# Reading a Binding Surface: A Nanobody against Thioredoxin

## The surface under the binder

The patch of target that this binder covers has an exposed tryptophan at its centre, with greasy side chains, a few polar groups and some charge around it. The target is thioredoxin from Aeropyrum, a member of a family that reduces disulfide bonds with a pair of cysteines next to that tryptophan. The binder is a nanobody, a single antibody domain that grips with three loops. Every structure and every binding effect described here is computed; none has been measured.

Target, thioredoxin: MWCSDRMGETVSGSLYQVARTLKDELLKIGDIISRRSSQILVDIDNENLPKVLSQHRVAVILFTAEWCGRCILMQDILTRIASRLFRDDIVFGRVDVDRAFSLAERYGVQHIPTTLIIVEGRVVDALVGSVSEEKLLERINRELTDIEKGGKRIAEKSK

Starting nanobody: QVQLVESGGGLVQAGDSLRLSCAASGRTFSKYAMGWFRQALGKEREFVAVIGPTGAYTYYTDSVKGRFTISRDNAKNTVYLQMNSLKPEDTAVYYCARNDPLRGRSFDSQGAYAYWGQGTQVTVSS

This is the structural model for those sequences.
Amino acid sequence: MWCSDRMGETVSGSLYQVARTLKDELLKIGDIISRRSSQILVDIDNENLPKVLSQHRVAVILFTAEWCGRCILMQDILTRIASRLFRDDIVFGRVDVDRAFSLAERYGVQHIPTTLIIVEGRVVDALVGSVSEEKLLERINRELTDIEKGGKRIAEKSK
Amino acid sequence: QVQLVESGGGLVQAGDSLRLSCAASGRTFSKYAMGWFRQALGKEREFVAVIGPTGAYTYYTDSVKGRFTISRDNAKNTVYLQMNSLKPEDTAVYYCARNDPLRGRSFDSQGAYAYWGQGTQVTVSS
Repeated sequence: MWCSDRMGETVSGSLYQVARTLKDELLKIGDIISRRSSQILVDIDNENLPKVLSQHRVAVILFTAEWCGRCILMQDILTRIASRLFRDDIVFGRVDVDRAFSLAERYGVQHIPTTLIIVEGRVVDALVGSVSEEKLLERINRELTDIEKGGKRIAEKSK
Repeated sequence: QVQLVESGGGLVQAGDSLRLSCAASGRTFSKYAMGWFRQALGKEREFVAVIGPTGAYTYYTDSVKGRFTISRDNAKNTVYLQMNSLKPEDTAVYYCARNDPLRGRSFDSQGAYAYWGQGTQVTVSS
């Protein structure tokens, strides 16, 4: 009955070699995607976090790990948003919980992926788990709108 | 091929402790997250705990937080589950699993894991 068993055994030698080669090529593609994310997303740790937060009014920070399949998807989403949203007052970053676990603890991040939106050093939103690009962008834009409203109220009072 | 072999299960009384071990074959153990799952009779296999490759990140299902501790020794290619204050509801077959990041699944889902051990029985009597 198992034609694939016999096919697998007689073809398994060449299918194994093809599968191994394809696996190697897929790993290389995954590495290329990871390098592109590194060119766009700021790698955040305990040493640079204060500077990142002081230099940007808004920080969108993904807590991630290299082995976390859902995190890889969110990293791609965040990278795409960062590539489209050209504002000097926003930084897009990531925290690797295997290397900087103390930051996850400090921000109360237990499950990964988790995306924090930080405005003027304060966490204003947390998206736990994977979310769509549309939802993440909506949440970012909501906070940008709130900043504009707050800035307008402050400016009016100072008149 | 990766082989995972659990050991350390047994029959204990409520309140007792047990330590499970999972020995992994292969040269790349330290590159993979490892998980523990359990399956009680008549129930679906459920997530218990996960540990990242470096041992820094750990996460637990709510029912075991504070009682169970996952750890690893990369020099010995072994992951552990220390189970304290055992309860009858902890009775299950416990499975060790190796995460596969290419599956794109949540680490608390069994679909995120490509390789599984045969399991070890833990029975907690009242």

Residues are counted sequentially along each chain. On the target, Trp67 is the hub. The binder's Ala33 (first loop), Val50, Pro53 and Tyr57 (second loop) and Pro101 and Phe107 (third loop) all lie against it. Tyr57 also reaches the target's Val97, Phe101 and Ile112, and its side chain hydrogen-bonds to the backbone of Gln110. Nearby, Thr54 bonds through its side chain to the backbone of the target's Asp98, Tyr59 covers Gln110 and His111, and the backbone of Gly104 bonds to Arg70. This is the first working design; each round replaces two binder residues in whichever design then leads.

## The first loop and the third

Round one pairs Ala33Pro with Gly104Arg. The variant's affinity for the target is estimated to be far lower than that of the working design, which stays as it was. Ala33 had rested on the target's Trp67 and Gly104 had bonded to Arg70; with both replaced, the model finds no placement it can trust. Arg104 would bring a positive charge close to the target's own Arg70, a plausible cause, though Ala33Pro may share the blame.

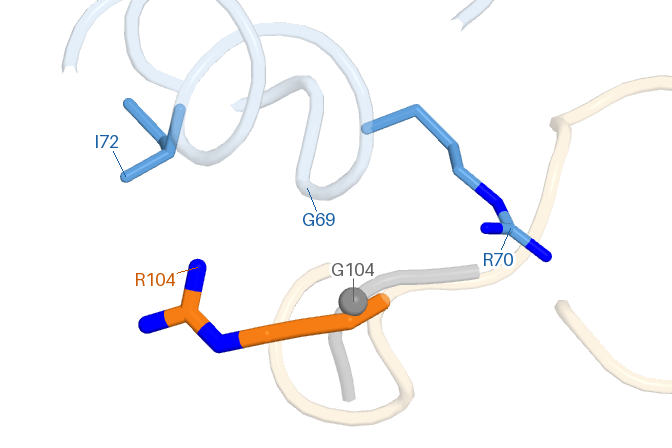
Close-up of Gly104Arg, with the old side chain in gray, the new one in orange and the target's Gly69, Arg70 and Ile72 in blue. In every panel, a dashed line is a polar contact in that particular model; the text counts only contacts that most of the models share.

Round two pairs Ala33Gly with Asn99Gln. As far as binding the target goes, the change is predicted to be strongly detrimental, and the working design is kept. Glycine has no side chain to rest on the target's Trp67, which may matter here. Asn99, in the third loop, made only slight contact with the same tryptophan. No reliable pose emerges, so the two effects cannot be separated.

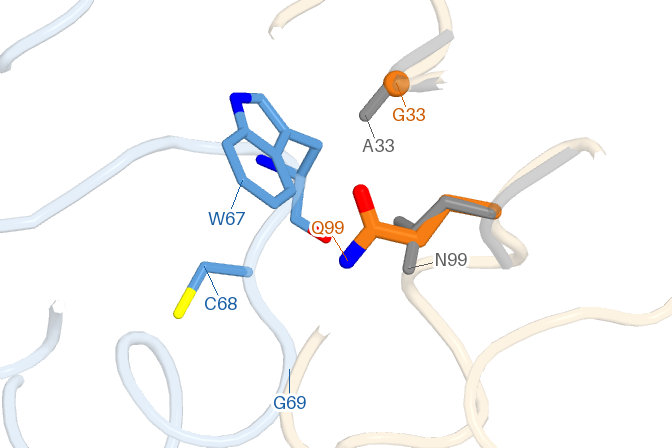
Close-up of Asn99Gln and Ala33Gly, the variant laid onto the earlier design's pose, with the target's Trp67, Cys68 and Gly69.

## The second loop and the tip of the third

Round three pairs Gly52Ile with Tyr59Lys. The variant is modelled as a much weaker binder than the working design, which carries on unchanged. Gly52 had grazed the target's Trp67 and Asp98, while Tyr59 had covered Gln110 and His111. Lysine replaces an aromatic ring with a flexible charged chain, perhaps a poor exchange on this surface. The computed pose is too uncertain to show more.

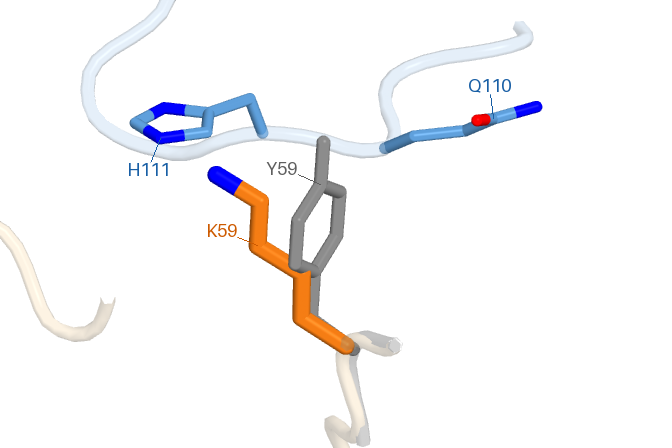
Close-up of Tyr59Lys, the variant laid onto the earlier design's pose, with the target's Gln110 and His111.

Round four pairs Gly104Ser with Ser106Arg. In comparison with the working design, this binder shows a large predicted loss of affinity for the target, and it is set aside. Gly104 had supplied its backbone bond to the target's Arg70, and Ser106 had lightly met Arg70 and His111. Both new side chains are bulkier than the old, so crowding is a reasonable guess. The model offers no dependable pose to test it.

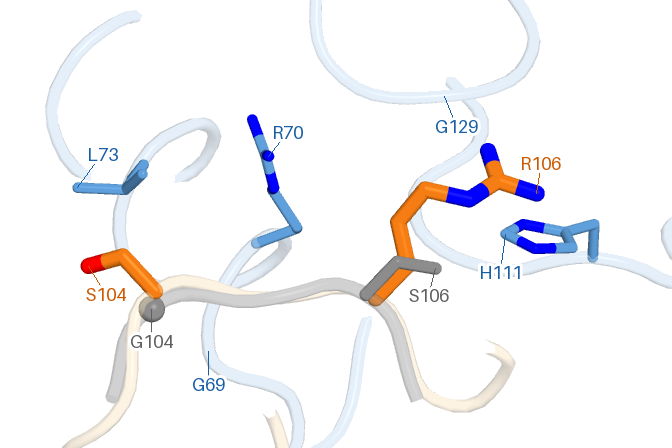
Close-up of Gly104Ser and Ser106Arg, the variant laid onto the earlier design's pose, with the target's Gly69, Arg70, Leu73, His111 and Gly129.

Round five pairs Thr54Ser with Arg105Gly. The variant's affinity is estimated to be far lower than that of the working design, which remains in place. Serine keeps the hydroxyl group that threonine used to reach the backbone of the target's Asp98, and Arg105 had only light contact with Gly69 and Arg70. These contacts do not explain so large a loss, and the variant has no firm pose.

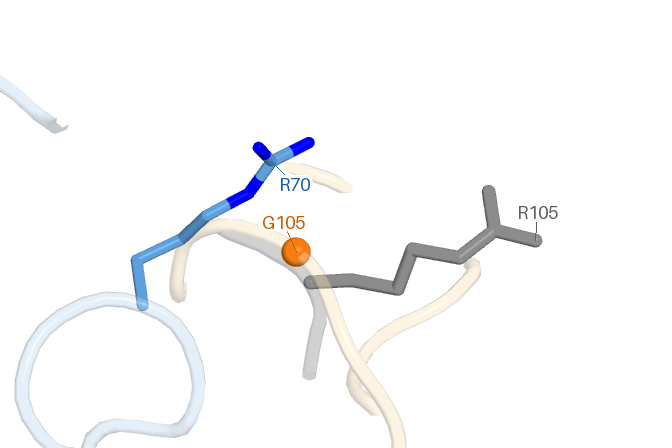
Close-up of Arg105Gly, the variant laid onto the earlier design's pose, with the target's Arg70.

Round six pairs Tyr57Leu with Arg105Ser. As far as binding goes, the change is predicted to be detrimental, plainly so, and the working design is kept. Tyr57 had touched the target's Trp67, Val97, Phe101 and Ile112 and bonded to the backbone of Gln110. Leucine has neither the ring nor the hydroxyl to do all this, which may be why the modelled binder moves elsewhere. There Leu57 meets Phe86 and Asp88, and Ser105 grazes Ser83 and Arg84.

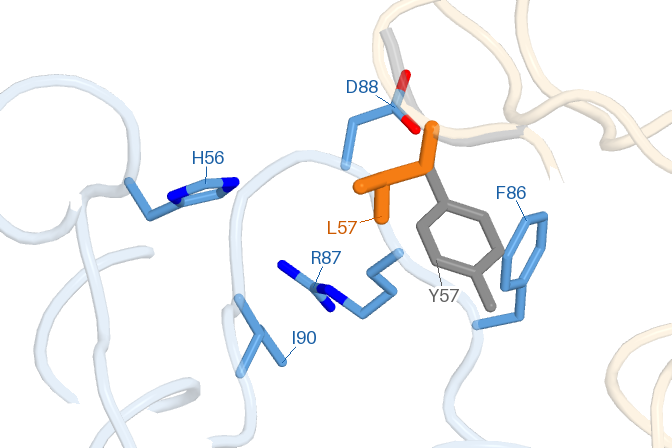
Close-up of Tyr57Leu, the old binder laid onto the new pose, with the target's His56, Phe86, Arg87, Asp88 and Ile90.

## The third loop over the target's Leu27

Round seven pairs Leu102Tyr with Arg105His. The variant is predicted to be a stronger binder than the working design and takes its place. Leu102 had only grazed the target's Leu27; Tyr102 rests firmly against it, and its larger side chain probably helps. His105 keeps the same light contact with Gly69 and Arg70 that Arg105 had. The two replacements were not tested apart, so the gain belongs to the pair.

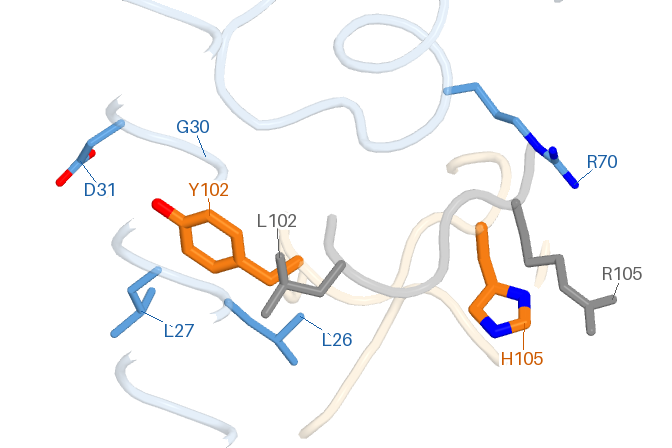
Close-up of Leu102Tyr and Arg105His, with the target's Leu26, Leu27, Gly30, Asp31 and Arg70.

## Beneath and beside the tryptophan contacts

Round eight pairs Val50Gln with Asn99Gly. In comparison with the working design, this binder shows a large predicted loss of affinity, and it is not carried forward. Val50 had put a greasy side chain against the target's Trp67. Glutamine is polar, so a poorer match to the tryptophan is a likely contributor. Asn99 had touched Trp67 only slightly, and no convincing pose is found for the pair.

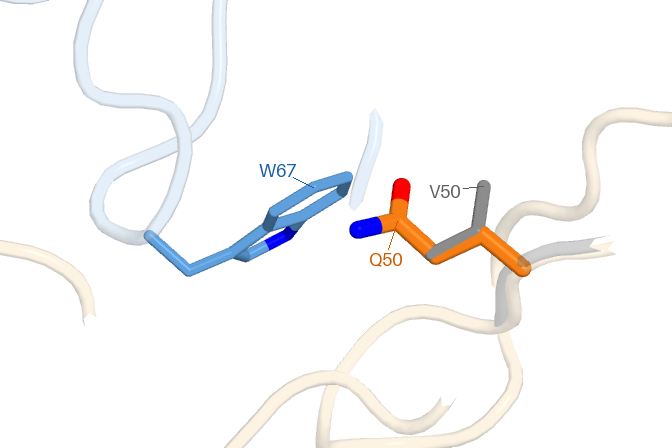
Close-up of Val50Gln, the variant laid onto the earlier design's pose, with the target's Trp67.

Round nine pairs Ala56Leu with Pro101Gly. The variant's affinity is estimated to be higher than that of the working design, and it becomes the new one. Ala56 had lightly met the target's Val97, Asp98 and Phe101; Leu56 settles against Phe101, a greasy match that may help. Gly101 gives up most of proline's contact with Trp67. Elsewhere, Thr54 now also lies against Asp98, and Arg103 reaches Leu73 and forms a salt bridge with Asp76, while Tyr102 loses its hold on Leu27. Credit stays with the pair.

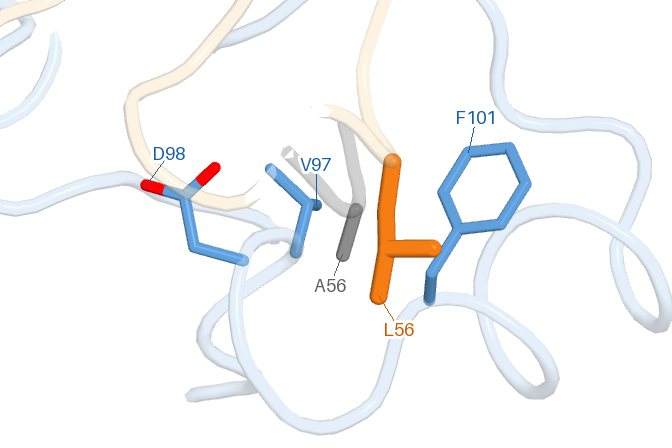
Close-up of Ala56Leu, with the target's Val97, Asp98 and Phe101.

## The far edge and the third-loop tip

Round ten pairs Tyr59Phe with Arg103Tyr. As far as binding goes, the change is predicted to be strongly detrimental, and the working design stays. The modelled binder lands elsewhere: Phe59 meets the target's Gln39 and Ile40 instead of Gln110 and His111, and Tyr103 meets Leu85 and Leu137 instead of Leu73 and Asp76. Phenylalanine keeps the ring and loses only the hydroxyl, so ring loss cannot be the reason here. The contacts do not say which replacement drives the move.

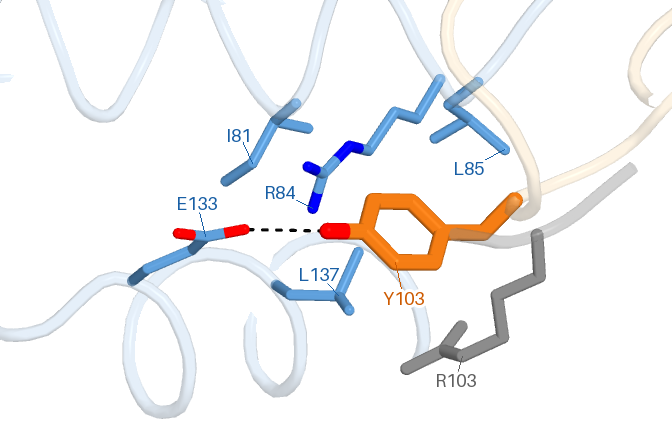
Close-up of Arg103Tyr, the old binder laid onto the new pose, with the target's Ile81, Arg84, Leu85, Glu133 and Leu137.

Round eleven pairs Tyr59Thr with Asn99Leu. The variant is modelled as a much weaker binder than the working design, which is retained. Threonine is far smaller than tyrosine and probably cannot cover the target's Gln110 and His111 as well. Leu99 replaces a residue that had only light contact with Trp67. Its own effect is unknown, since the prediction gives no secure pose.

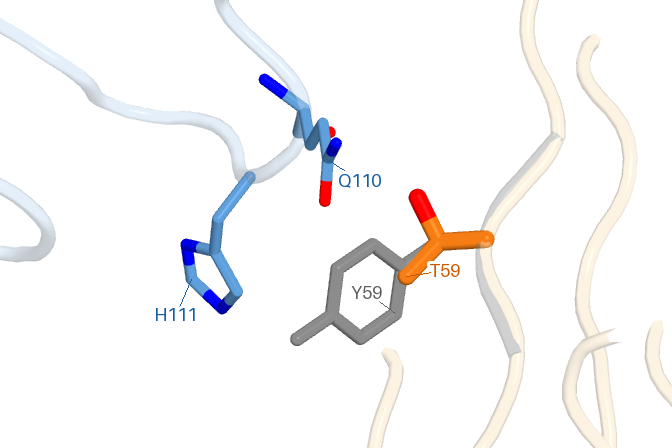
Close-up of Tyr59Thr, the variant laid onto the earlier design's pose, with the target's Gln110 and His111.

Round twelve pairs Ala33Gly with Arg103Tyr. In comparison with the working design, this binder shows a large predicted loss of affinity, and it is dropped. Gly33 has no lasting contact with the target, where Ala33 had Trp67. Tyr103 leaves Leu73 and Asp76 for Arg84, Leu85 and Leu137, with a hydrogen bond to Glu133, in a different pose. Losing the alanine side chain may loosen the original placement, but the pairing leaves this open.

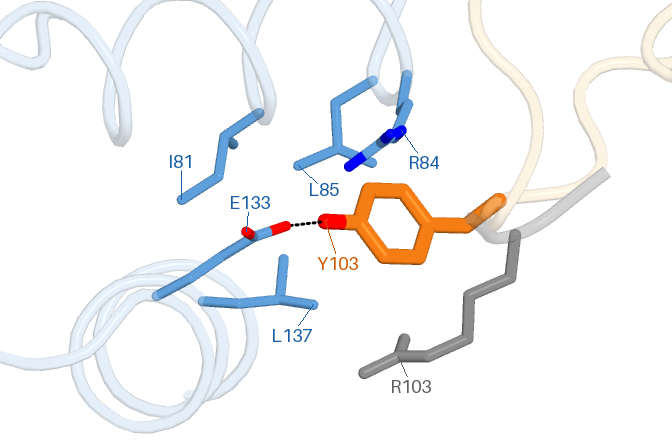
Close-up of Arg103Tyr, the old binder laid onto the new pose, with the target's Ile81, Arg84, Leu85, Glu133 and Leu137.

Round thirteen pairs Gly52Leu with Ser106Leu. The variant's affinity is estimated to be far lower than that of the working design, which holds its place. Gly52 had lightly met the target's Trp67 and Asp98, and Ser106 had rested against Arg70. Leucine is much larger than either residue, so crowding may be at work. No pose is clear enough to confirm it.

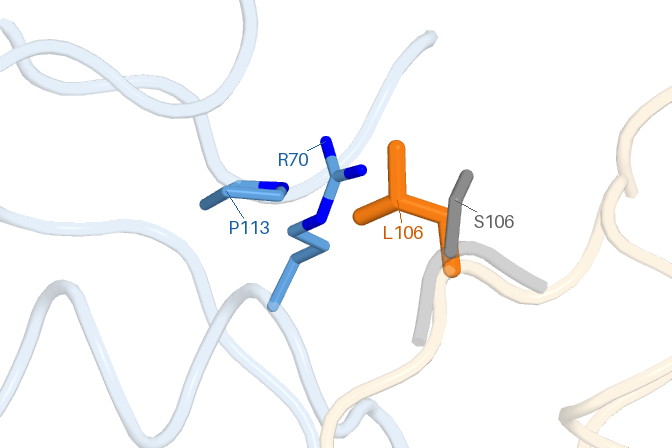
Close-up of Ser106Leu, the variant laid onto the earlier design's pose, with the target's Arg70 and Pro113.

## The greasy helices beside Trp67

Round fourteen pairs Arg103Tyr with His105Glu. As far as binding goes, the change is predicted to be beneficial, and this variant becomes the working design. Tyr103 gives up the salt bridge to the target's Asp76 but gains Leu26, Ile29, Gly30, Ile33 and Ile72 while keeping Leu73. An aromatic side chain suits such greasy company, a likely source of the gain. Glu105 keeps the backbone-to-backbone bond with Arg70, Tyr102 regains Leu27, and Ser106 loses its contact with Arg70. Arg103Tyr also appeared in rounds ten and twelve, where the binder moved away, so its value seems to depend on its partners.

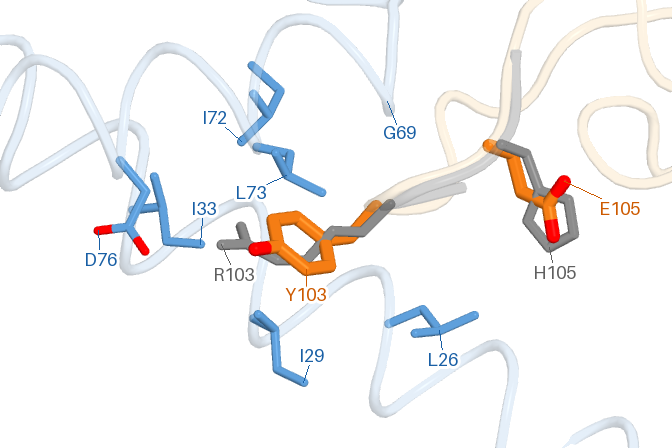
Close-up of Arg103Tyr and His105Glu, the old binder laid onto the new pose, with the target's Leu26, Ile29, Ile33, Gly69, Ile72, Leu73 and Asp76.

Round fifteen pairs Tyr59Leu with Gly101Tyr. The variant is modelled as a much weaker binder than the working design, which stays. Leu59 keeps the target's His111 but loses Gln110, in line with its smaller side chain. Tyr101, despite its size, only skims Trp67 and no longer meets Leu27 or Gly69. The whole pose shifts, and either replacement could be responsible.

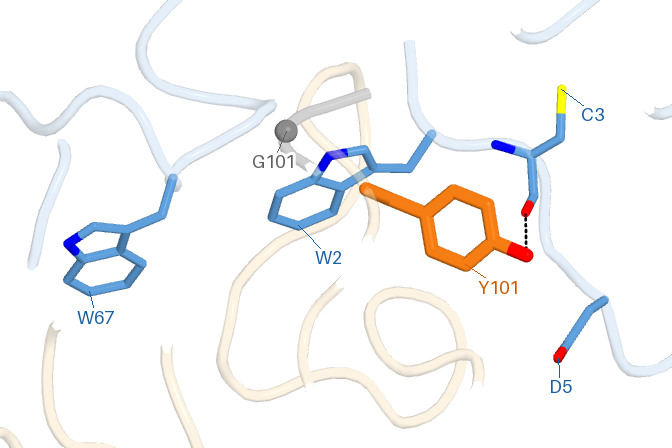
Close-up of Gly101Tyr, with the target's Trp2, Cys3, Asp5 and Trp67.

Round sixteen pairs Gly101Arg with Tyr103Phe. In comparison with the working design, this binder shows a large predicted loss of affinity, and it is discarded. In a different pose, Arg101 sits against the target's Arg87, where two positive charges would be expected to repel. Phe103 has no stable contact, although Tyr103 had met six target residues. Which replacement displaces the binder is not clear.

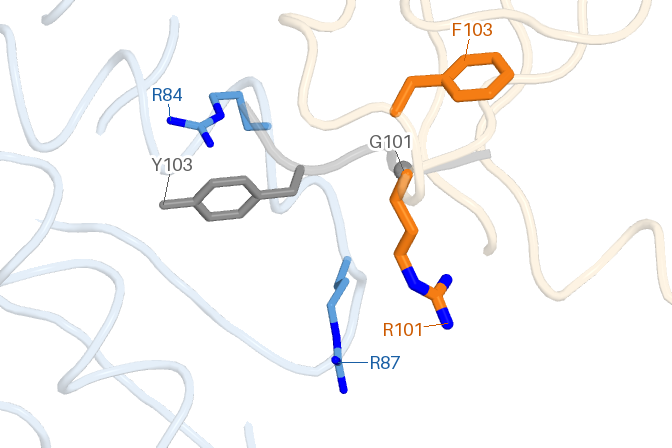
Close-up of Tyr103Phe and Gly101Arg, the old binder laid onto the new pose, with the target's Arg84 and Arg87.

## Back to the tryptophan and Asp98

Round seventeen pairs Thr54Ser with Phe107Leu. The variant's affinity is estimated to be far lower than that of the working design, which is kept. Phe107 had lain against the target's Trp67, His111 and Ile112, and leucine lacks its aromatic ring, a plausible weakness. Thr54 had both touched Asp98 and bonded to its backbone. No pose can be relied on, so the shares of the two are unknown.

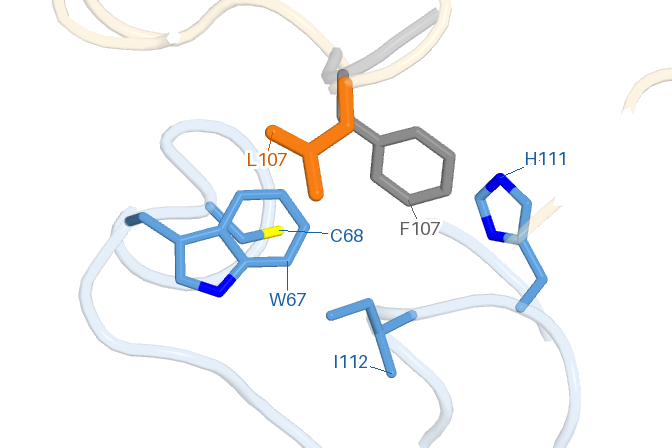
Close-up of Phe107Leu, the variant laid onto the earlier design's pose, with the target's Trp67, Cys68, His111 and Ile112.

## The finished interface

The best design overall is the one from round fourteen. It differs from the start by Ala56Leu, Pro101Gly, Leu102Tyr, Arg103Tyr and Arg105Glu, and its predicted affinity is far higher than the starting nanobody's.

Best design: QVQLVESGGGLVQAGDSLRLSCAASGRTFSKYAMGWFRQALGKEREFVAVIGPTGLYTYYTDSVKGRFTISRDNAKNTVYLQMNSLKPEDTAVYYCARNDGYYGESFDSQGAYAYWGQGTQVTVSS

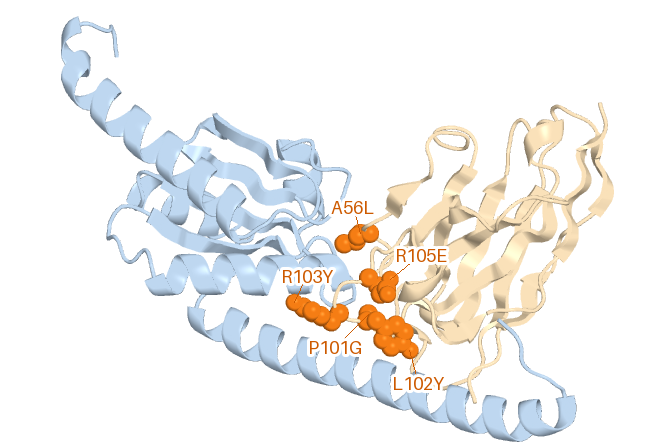
The whole final complex, with the target in pale blue, the binder in pale orange and the side chains that differ from the start as orange spheres.

## What this target wants from a binder

The predictions favor a cluster of mostly greasy side chains around the target's Trp67: a small one at 33, valine at 50, and aromatic ones at 57 and 107. Every replacement tried at these four positions accompanies a predicted loss, though always with a partner.

Tyrosine is favored at 59, over Gln110 and His111; lysine, phenylalanine, threonine and leucine all appear in losing pairs. Threonine is favored at 54, beside Asp98, and leucine at 56, against Phe101.

On the third loop, tyrosines at 102 and 103 suit the greasy helices around Leu26, Leu27 and Ile72, provided the rest of the interface holds the binder in place. Position 105 is more permissive: histidine and glutamate both appear in winning pairs, glycine and serine in losing ones.

The predictions advise against bulk at Gly52, Gly101 and Ser106, against any change tried at Gly104 or Asn99, and against added positive charge near the target's arginines. Because replacements always came in twos, these are leanings to test one at a time, not settled rules.